# Antibody Fv variants against a sialate O-acetylesterase domain-containing protein

The starting design is an antibody Fv that rests against a sialate O-acetylesterase domain-containing protein using loops from both VH and VL. All structures and outcomes here are computed, and none is measured in a laboratory.

Target sequence: MAGFLWWQGDKDRYNAAHSAMYGKNLVQLFKALRKEFNAPKAKMVVATLGQTDKDEATGNEKMIIDGMFAFGKAYPGEAAVVYTHPLSMGSSSNAHYGGNAKTYMNVGLGMGAAMVELLKGAK

Starting design: VH: QVQLQQSGPRLVRPSQTLSLTCAISGDSVSTFGVLWNWIRQSPSRGLEWLGYTGYLHDWRNDYAVSVKSRITVNPDTSRNQFTLQLNSVTPEDTALYYCARRFFELPTQYWGQGTLVTVSS VL: QSALTQPASVSGSPGQSITISCTGTSSIKLSRSFVSWYQQHPDKAPKVLLYYDDVRFSGVSSRFSGSKSGNTASLTISGLQAEDQADYHCSSESSDLRTVFGGGTKLTVL

Backbone model:
Amino acid sequence: MAGFLWWQGDKDRYNAAHSAMYGKNLVQLFKALRKEFNAPKAKMVVATLGQTDKDEATGNEKMIIDGMFAFGKAYPGEAAVVYTHPLSMGSSSNAHYGGNAKTYMNVGLGMGAAMVELLKGAK
Amino acid sequence: QVQLQQSGPRLVRPSQTLSLTCAISGDSVSTFGVLWNWIRQSPSRGLEWLGYTGYLHDWRNDYAVSVKSRITVNPDTSRNQFTLQLNSVTPEDTALYYCARRFFELPTQYWGQGTLVTVSS
Amino acid sequence: QSALTQPASVSGSPGQSITISCTGTSSIKLSRSFVSWYQQHPDKAPKVLLYYDDVRFSGVSSRFSGSKSGNTASLTISGLQAEDQADYHCSSESSDLRTVFGGGTKLTVL
């Protein structure tokens, strides 16, 4: 098992408590996945929500993206965050970017590329 | 091992175009999420980011406001390189020019050897 | 003008600790972005020391540490050594993937 890919958090932005705990919940998730799959060296890539501009974000959206980056900082060489705002087109993530398939493909490619960079740096 | 090898003239006359090339080995200019940058350095300005080309969802180019009207950065997939063109140069463009590789918002890890370009008559 | 403000020079003696500051502007808010730090010896390209404000790059000595408070980031070098004599640059990357650098700081080891 080389690693885990995670791109979720859209529903958490509607709940302040979930948003505030997002980074800590990612730490718990990563540890649980490594244990459950017996993969103590597995890497993790987290993609940010595409509608979130890290320079302009406020409120719950800011808490979520800050939590994602805090998670990445806690696991240097083991976890990475892909900032997907530059890859995103169409409407918000809750509206599935207006059905823009290119956004989903680009985010998937970004996460894959980040996993490759992470696996190259690990060794 | 990613390596960046620069080439181009070291002397350019005012009003002409400065052109530099950066050859890439150990990676592809079209690698998804990689930004291929030009950065220059002078005693008066320190390090100054000029612009990049990179493949994200399509080929994307972005340039510093200070040079935006005069600069073009192009990928060349057939030769696995990228280029800088800076038009209408003045002596203020005299600097040490670097090409560099950056992945998304991460720091700029791989740098070329640098090319000192003098703009004078 | 450089977009990020650094002191032009700092100095210290072997074994001491020194700190180099990097301050944003009202339009370049370091409280909302990540700062990277680079070391540059004469005639060499810059080398990454830190990213994400305080994460050391692979192979970087634990003598280098980073912090950020408000609109000011800091690089601290403890146990100063002769080979630490170099130029140090901070940078910040915007959400649209543009880069800004500080003016650079020359560290002299006495």
């Amino acid at each position: 098992m080389a690693g885990f890919l995670w791109w979720q958090g859209d529903k958490d932005r509607y709940n302040a408590a979930h948003s505030a705990m997002y980074g800590k919940n990612l730490v718990q998730l990563f540890k649980a996945l490594r244990k459950e799959f017996n993969a103590p060296k597995a890497k993790m890539v987290v993609a940010t929500l595409g509608q979130t501009d890290k320079d302009e974000a406020t409120g719950n959206e800011k808490m979520i993206i800050d939590g994602m980056f805090a998670f990445g900082k806690a696991y240097p060489g083991e976890a990475a965050v892909v900032y997907t705002h530059p890859l995103s087109m169409g409407s918000s993530s809750n509206a599935h970017y207006g059905g823009n398939a290119k956004t989903y493909m680009n985010v998937g490619l970004g996460m894959g590329a980040a996993m490759v960079e992470l696996l190259k740096g690990a060794k | 091992q990613v390596q960046l090898q620069q080439s181009g003239p070291r002397l350019v006359r005012p009003s002409q175009t400065l052109s530099l090339t950066c050859a890439i080995s150990g990676d592809s200019v079209s690698t998804f999420g990689v930004l291929w940058n030009w950065i220059r350095q002078s005693p008066s300005r320190g390090l100054e980011w000029l612009g990049y080309t990179g493949y994200l969802h399509d080929w994307r180019n972005d340039y510093a406001v200070s040079v935006k009207s005069r600069i073009t950065v192009n990928p060349d997939t057939s030769r696995n390189q990228f280029t800088l063109q800076l038009n209408s140069v003045t002596p203020e463009d005299t600097a040490l020019y670097y090409c560099a590789r950056r992945f998304f918002e991460l720091p700029t890890q791989y740098w070329g050897q640098g090319t000192l370009v003098t703009v004078s008559s | 003008q450089s977009a990020l403000t650094q002191p032009a020079s700092v100095s210290g003696s072997p074994g001491q600790s020194i700190t180099i500051s990097c301050t944003g502007t009202s339009s370049i808010k370091l409280s909302r972005s990540f700062v990277s730090w680079y070391q540059q010896h004469p005639d060499k390209a810059p080398k990454v020391l830190l990213y994400y404000d305080d994460v050391r790059f692979s192979g970087v000595s634990s003598r280098f540490s980073g912090s950020k408070s408000g609109n000011t980031a800091s690089l601290t070098i403890s146990g100063l050594q002769a080979e630490d004599q170099a130029d140090y640059h901070c940078s910040s990357e915007s959400s649209d993937l543009r880069t800004v650098f500080g003016g650079g700081t020359k560290l002299t080891v006495l």

Numbering is sequential along each chain. VH Phe32, Phe103 and Phe104 cover a largely nonpolar target surface that includes Leu87, Gly110 and Ala113, while VH Arg101 pairs with target Glu117. VL Phe34 and Tyr52 meet target Phe69, VL Asp54 pairs with target Lys73, and CDR-L3 lies along the target's Asp53–Asp55 loop. Each variant is built on and compared with the reference, the best design so far.

## 1. VL position 95

The first variant has tyrosine in place of VL Ser95, which hydrogen-bonds to target Asp53 and Asp55 and touches Lys54 and Tyr83. Predicted affinity falls sharply. No reliable binding pose emerges, but the ring is probably too large for the space serine occupies.

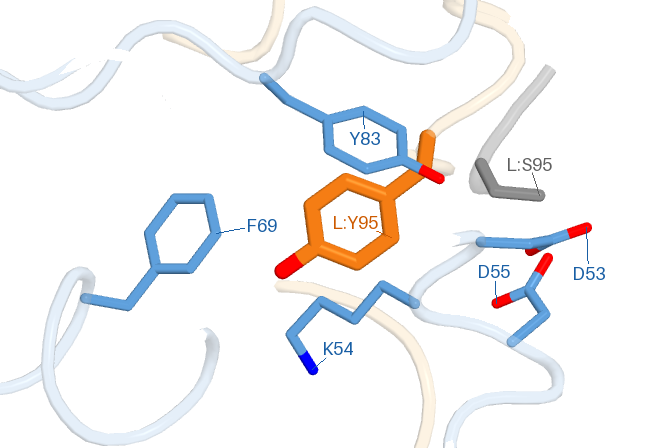
Tyrosine (orange) in place of VL Ser95 (gray), with target Asp53, Lys54, Asp55 and Tyr83 (blue). Throughout, dashed lines are the polar contacts of just the one model drawn; the description keeps to bonds found in a majority of the models.

## 2. VH positions 103 and 104

CDR-H3 receives histidine in place of VH Phe103 and tyrosine in place of VH Phe104. The first phenylalanine contacts target Ala113, Ala114 and Glu117, the second Val82, Leu87 and Gly110. The pair is predicted to be very damaging. The Fv cannot be placed with confidence; added polarity may suit this surface poorly, though the two effects are inseparable.

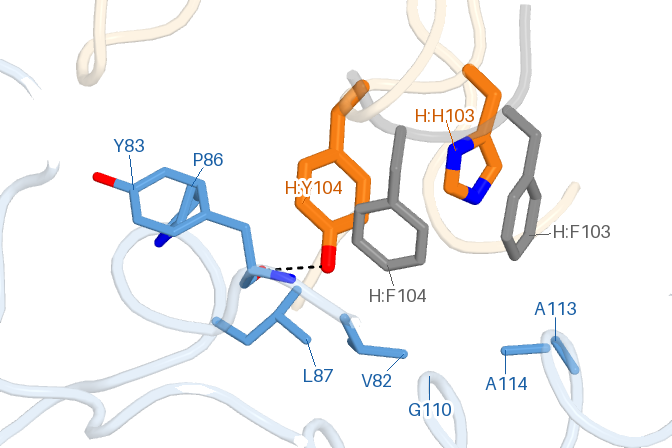
Histidine and tyrosine in place of VH Phe103 and Phe104, with target Val82, Leu87, Ala113 and Ala114.

## 3. VH position 104

Valine in place of VH Phe104 changes only the side chain facing target Val82, Leu87 and Gly110. By the model, this variant is far less likely to bind. Its pose is uncertain, but hydrophobicity alone seems insufficient without the ring's reach.

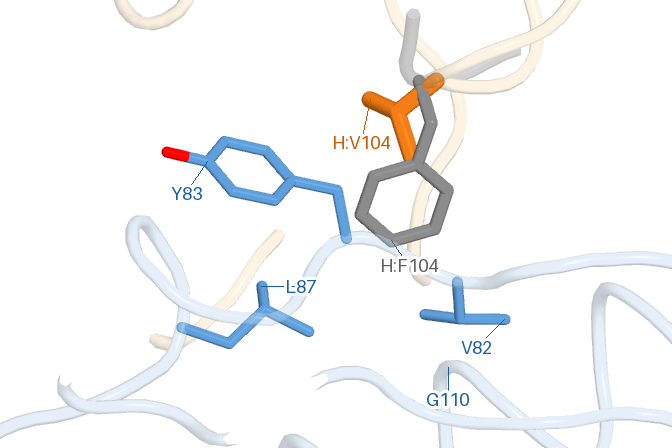
Valine in place of VH Phe104, with target Val82, Leu87 and Gly110.

## 4. VL position 33

CDR-L1 takes lysine in place of VL Ser33, which has no consistent target contact. Predicted affinity rises sharply, and this variant becomes the reference. The lysine forms a salt bridge with target Asp55, suggesting that its length and charge suit this acidic loop.

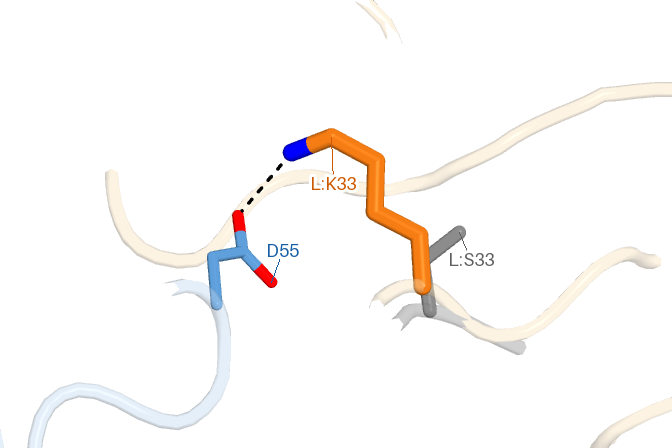
Lysine in place of VL Ser33, with target Asp55.

## 5. VH position 106 and VL position 57

This variant combines aspartate in place of VH Leu106 with tyrosine in place of VL Phe57. Neither original residue steadily engages the target. The modelled interface improves, and both substitutions are carried forward.

The aspartate forms a salt bridge with the target's terminal Lys123, and the tyrosine lies against Ala122 and Lys123. VH Gln109 also bonds to the target's Ala122 backbone, and VH Glu105 shifts from target Lys54 to Tyr83. Securing the chain end plausibly helps, but neither substitution can be credited alone.

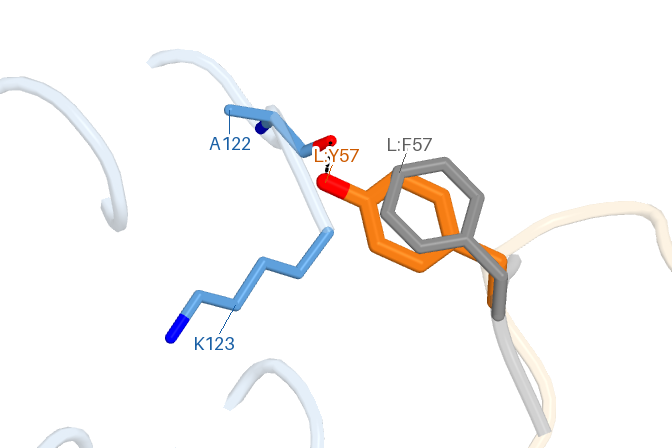
Tyrosine in place of VL Phe57, with target Ala122 and Lys123.

## 6. VL position 95

Tyrosine in place of VL Ser95 is now applied to the current reference, where the serine still bonds to target Asp53 and Asp55. The modelled interface deteriorates severely. The ring touches target Lys54 and Tyr83 but makes none of serine's hydrogen bonds, suggesting that the hydroxyl must sit close to the backbone.

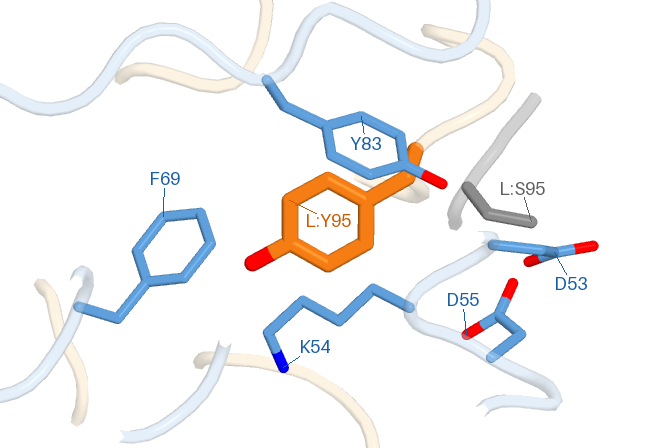
Tyrosine in place of VL Ser95, with target Asp53, Lys54, Asp55 and Tyr83.

## 7. VH position 57

CDR-H2 carries tryptophan in place of VH His57, which rests on target Leu87, Met89 and Asn106. The substitution is predicted to destabilize the complex. Tryptophan keeps target Asn106 but trades the other two for Lys102, and VH Phe104 loses target Val82. Its bulk may disturb neighbouring packing.

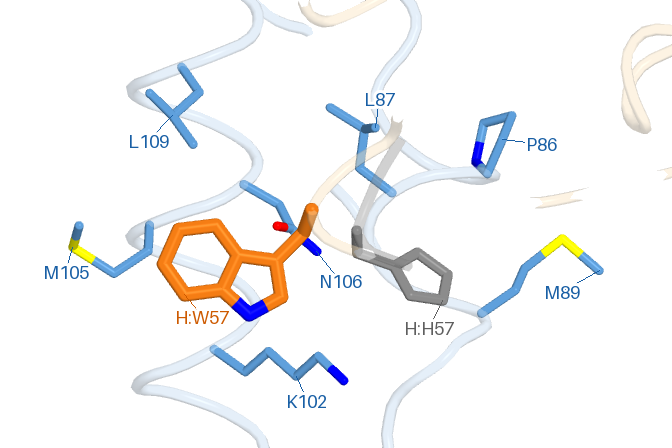
Tryptophan in place of VH His57, with target Leu87, Met89, Lys102 and Asn106.

## 8. VH positions 105 and 106

Serine in place of VH Glu105 accompanies isoleucine in place of VH Asp106. The glutamate touches target Tyr83, and the aspartate pairs with target Lys123. Predicted affinity falls. Neither replacement holds a contact, and VH Gln109, VL Tyr51 and VL Ser58 release the target's last two residues. The acidic pair may help anchor that terminus.

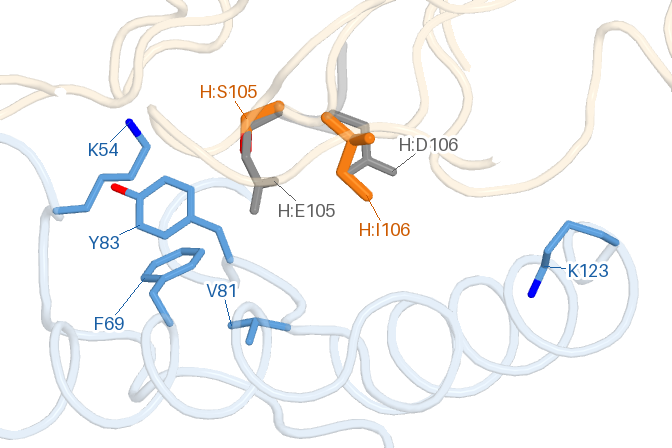
Serine and isoleucine in place of VH Glu105 and Asp106, with target Tyr83 and Lys123.

## 9. VL position 52

CDR-L2 has arginine in place of VL Tyr52, which lies against target Phe69 and Lys73. The model makes this variant less likely to bind. Arginine retains the Phe69 contact and a backbone hydrogen bond to Lys73, but loses the packing against that lysine. It also approaches target Lys123, where charge repulsion probably contributes.

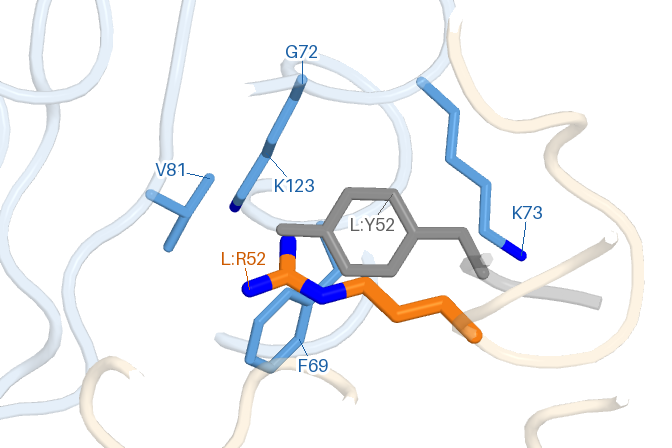
Arginine in place of VL Tyr52, with target Phe69, Lys73 and Lys123.

## 10. VH position 57

Glycine in place of VH His57 removes the side chain touching target Leu87, Met89 and Asn106. This is predicted to be advantageous, and the variant becomes the reference. Glycine only grazes target Lys102 and Asn106, but VH Arg60 gains a hydrogen bond to the target's Pro86 backbone, and VH Glu105 regains target Lys54. Less bulk or greater backbone freedom may let CDR-H2 settle better.

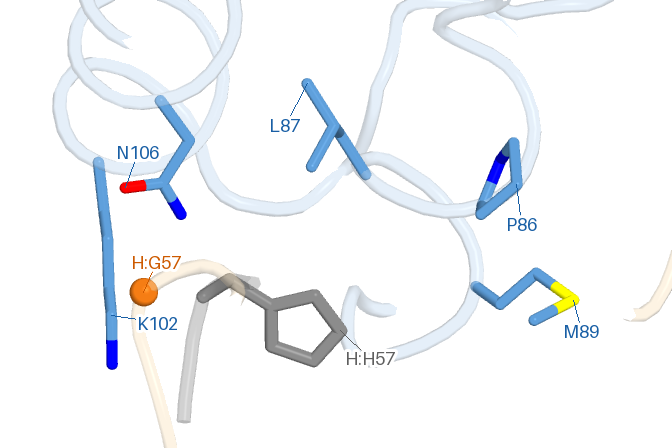
Glycine in place of VH His57, with target Pro86, Leu87, Met89 and Asn106.

## 11. VL position 33

The next variant has tyrosine in place of VL Lys33, the salt-bridge partner of target Asp55. The modelled interface deteriorates. Tyrosine still touches and hydrogen-bonds to Asp55, so the missing positive charge is the likely cause.

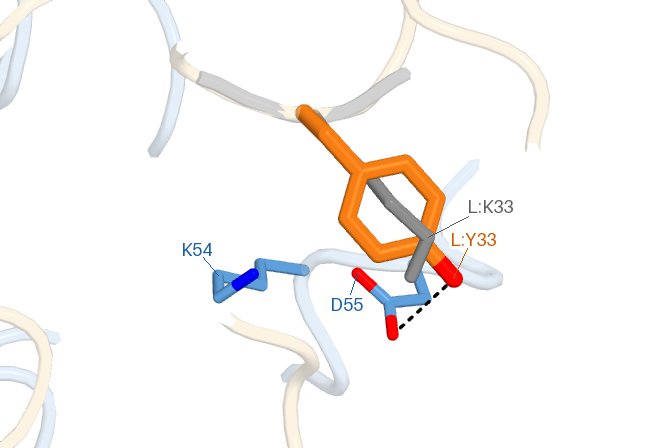
Tyrosine in place of VL Lys33, with target Lys54 and Asp55.

## 12. VL position 57

Arginine stands in place of VL Tyr57, which bonds to the target's Ala122 backbone and touches Lys123. Predicted affinity is about unchanged, and the reference stays. Arginine finds no steady partner and neighbouring contacts with the target's terminus lapse, so these may contribute little.

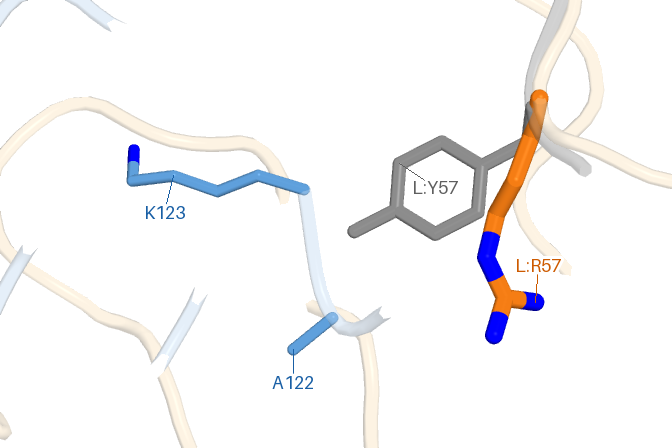
Arginine in place of VL Tyr57, with target Ala122 and Lys123.

## 13. VH position 57 and VL position 57

Isoleucine in place of VH Gly57 comes with proline in place of VL Tyr57. The glycine skims target Lys102 and Asn106, while the tyrosine meets target Ala122 and Lys123. Together they are predicted to destabilize the complex greatly. Isoleucine reaches target Leu87, Met89 and Asn106, proline holds no contact, and VH Arg60 loses target Pro86. Either substitution could restrict its loop's shape.

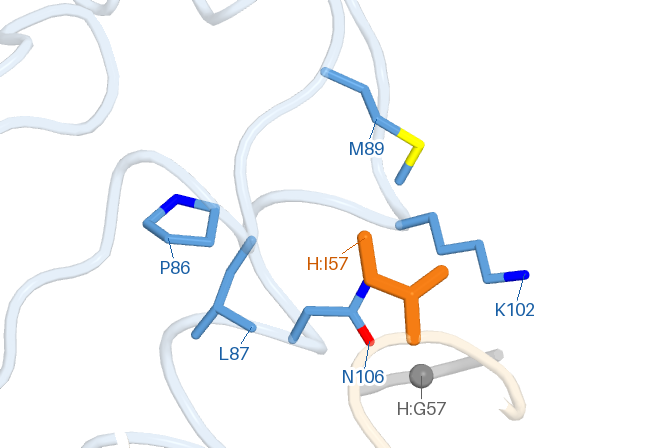
Isoleucine in place of VH Gly57, with target Leu87, Met89 and Asn106.

## 14. VH position 57 and VL position 58

Tryptophan appears in place of both VH Gly57, beside target Lys102 and Asn106, and VL Ser58, whose backbone bonds to that of target Lys123. Predicted affinity falls steeply. The VH tryptophan presses against the same two target residues and the VL backbone bond survives, although VL Lys33 loses packing against target Asp55. These contacts do not explain so large a drop.

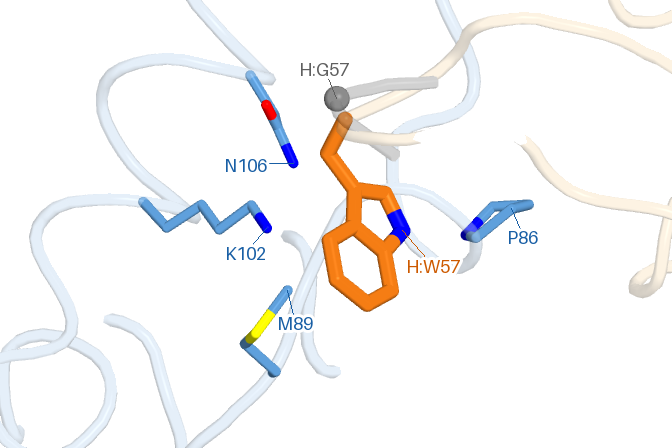
Tryptophan in place of VH Gly57, with target Lys102 and Asn106.

## 15. VL position 57

Aspartate in place of VL Tyr57 exchanges the ring touching target Ala122 and Lys123 for a short acid. The substitution is predicted to be tolerated, with no clear change, and the reference is kept. The same terminal contacts disappear as with arginine, while VH Phe103 reaches target Lys123. Charge here appears to matter little.

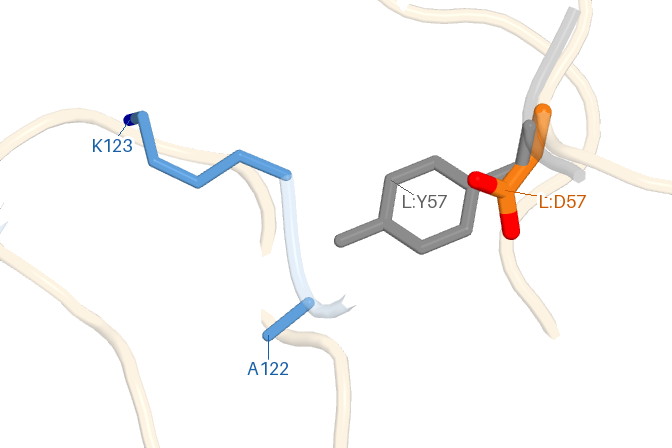
Aspartate in place of VL Tyr57, with target Ala122 and Lys123.

## 16. VH position 101 and VL position 94

This variant has tyrosine in place of VH Arg101, which pairs with target Glu117, and glutamine in place of VL Ser94, which brushes target Lys54 and Asp55. The combination is predicted to be damaging. Tyrosine hydrogen-bonds to Glu117, and glutamine only grazes Lys54. The lost salt bridge is a plausible cause, though it is not tested alone.

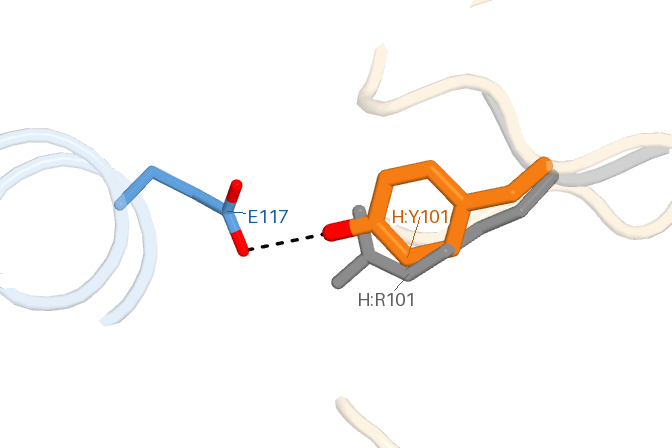
Tyrosine in place of VH Arg101, with target Glu117.

## The best design and what the target favors

The best design is variant 10, with lysine in place of VL Ser33, tyrosine in place of VL Phe57, aspartate in place of VH Leu106 and glycine in place of VH His57. Its interface is confidently modelled, and its predicted affinity is far above that of the start.

Final design: VH: QVQLQQSGPRLVRPSQTLSLTCAISGDSVSTFGVLWNWIRQSPSRGLEWLGYTGYLGDWRNDYAVSVKSRITVNPDTSRNQFTLQLNSVTPEDTALYYCARRFFEDPTQYWGQGTLVTVSS VL: QSALTQPASVSGSPGQSITISCTGTSSIKLSRKFVSWYQQHPDKAPKVLLYYDDVRYSGVSSRFSGSKSGNTASLTISGLQAEDQADYHCSSESSDLRTVFGGGTKLTVL

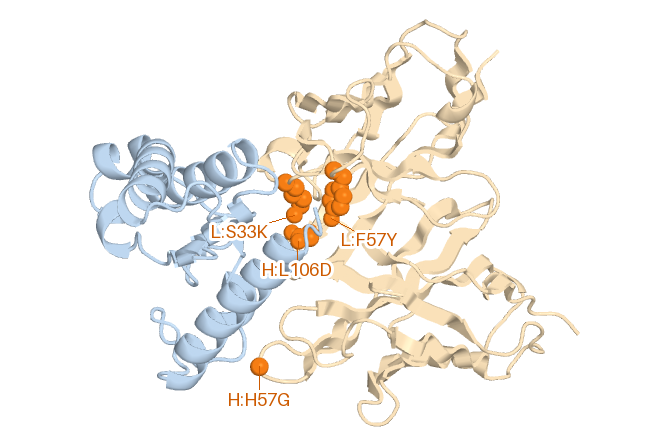
The final complex, with the target pale blue, the binder pale orange and side chains that differ from the start as orange spheres.

The predictions favor large nonpolar rings at VH 103 and 104, with the clearest evidence for Phe104. At the target's Asp53–Asp55 loop, they favor a small hydrogen-bonding serine at VL 95 and a positive lysine at VL 33. Tyrosine suits VL 52, and glycine suits VH 57. Salt bridges from VH Arg101 and Asp106 to target Glu117 and Lys123 also appear useful, although that evidence comes from paired substitutions.

VL 57 accepts tyrosine, arginine or aspartate about equally. The predictions argue against bulk at VL 95 or VH 57, a shorter side chain at VH 104, added polarity across the CDR-H3 phenylalanine pair, and positive charge at VL 52.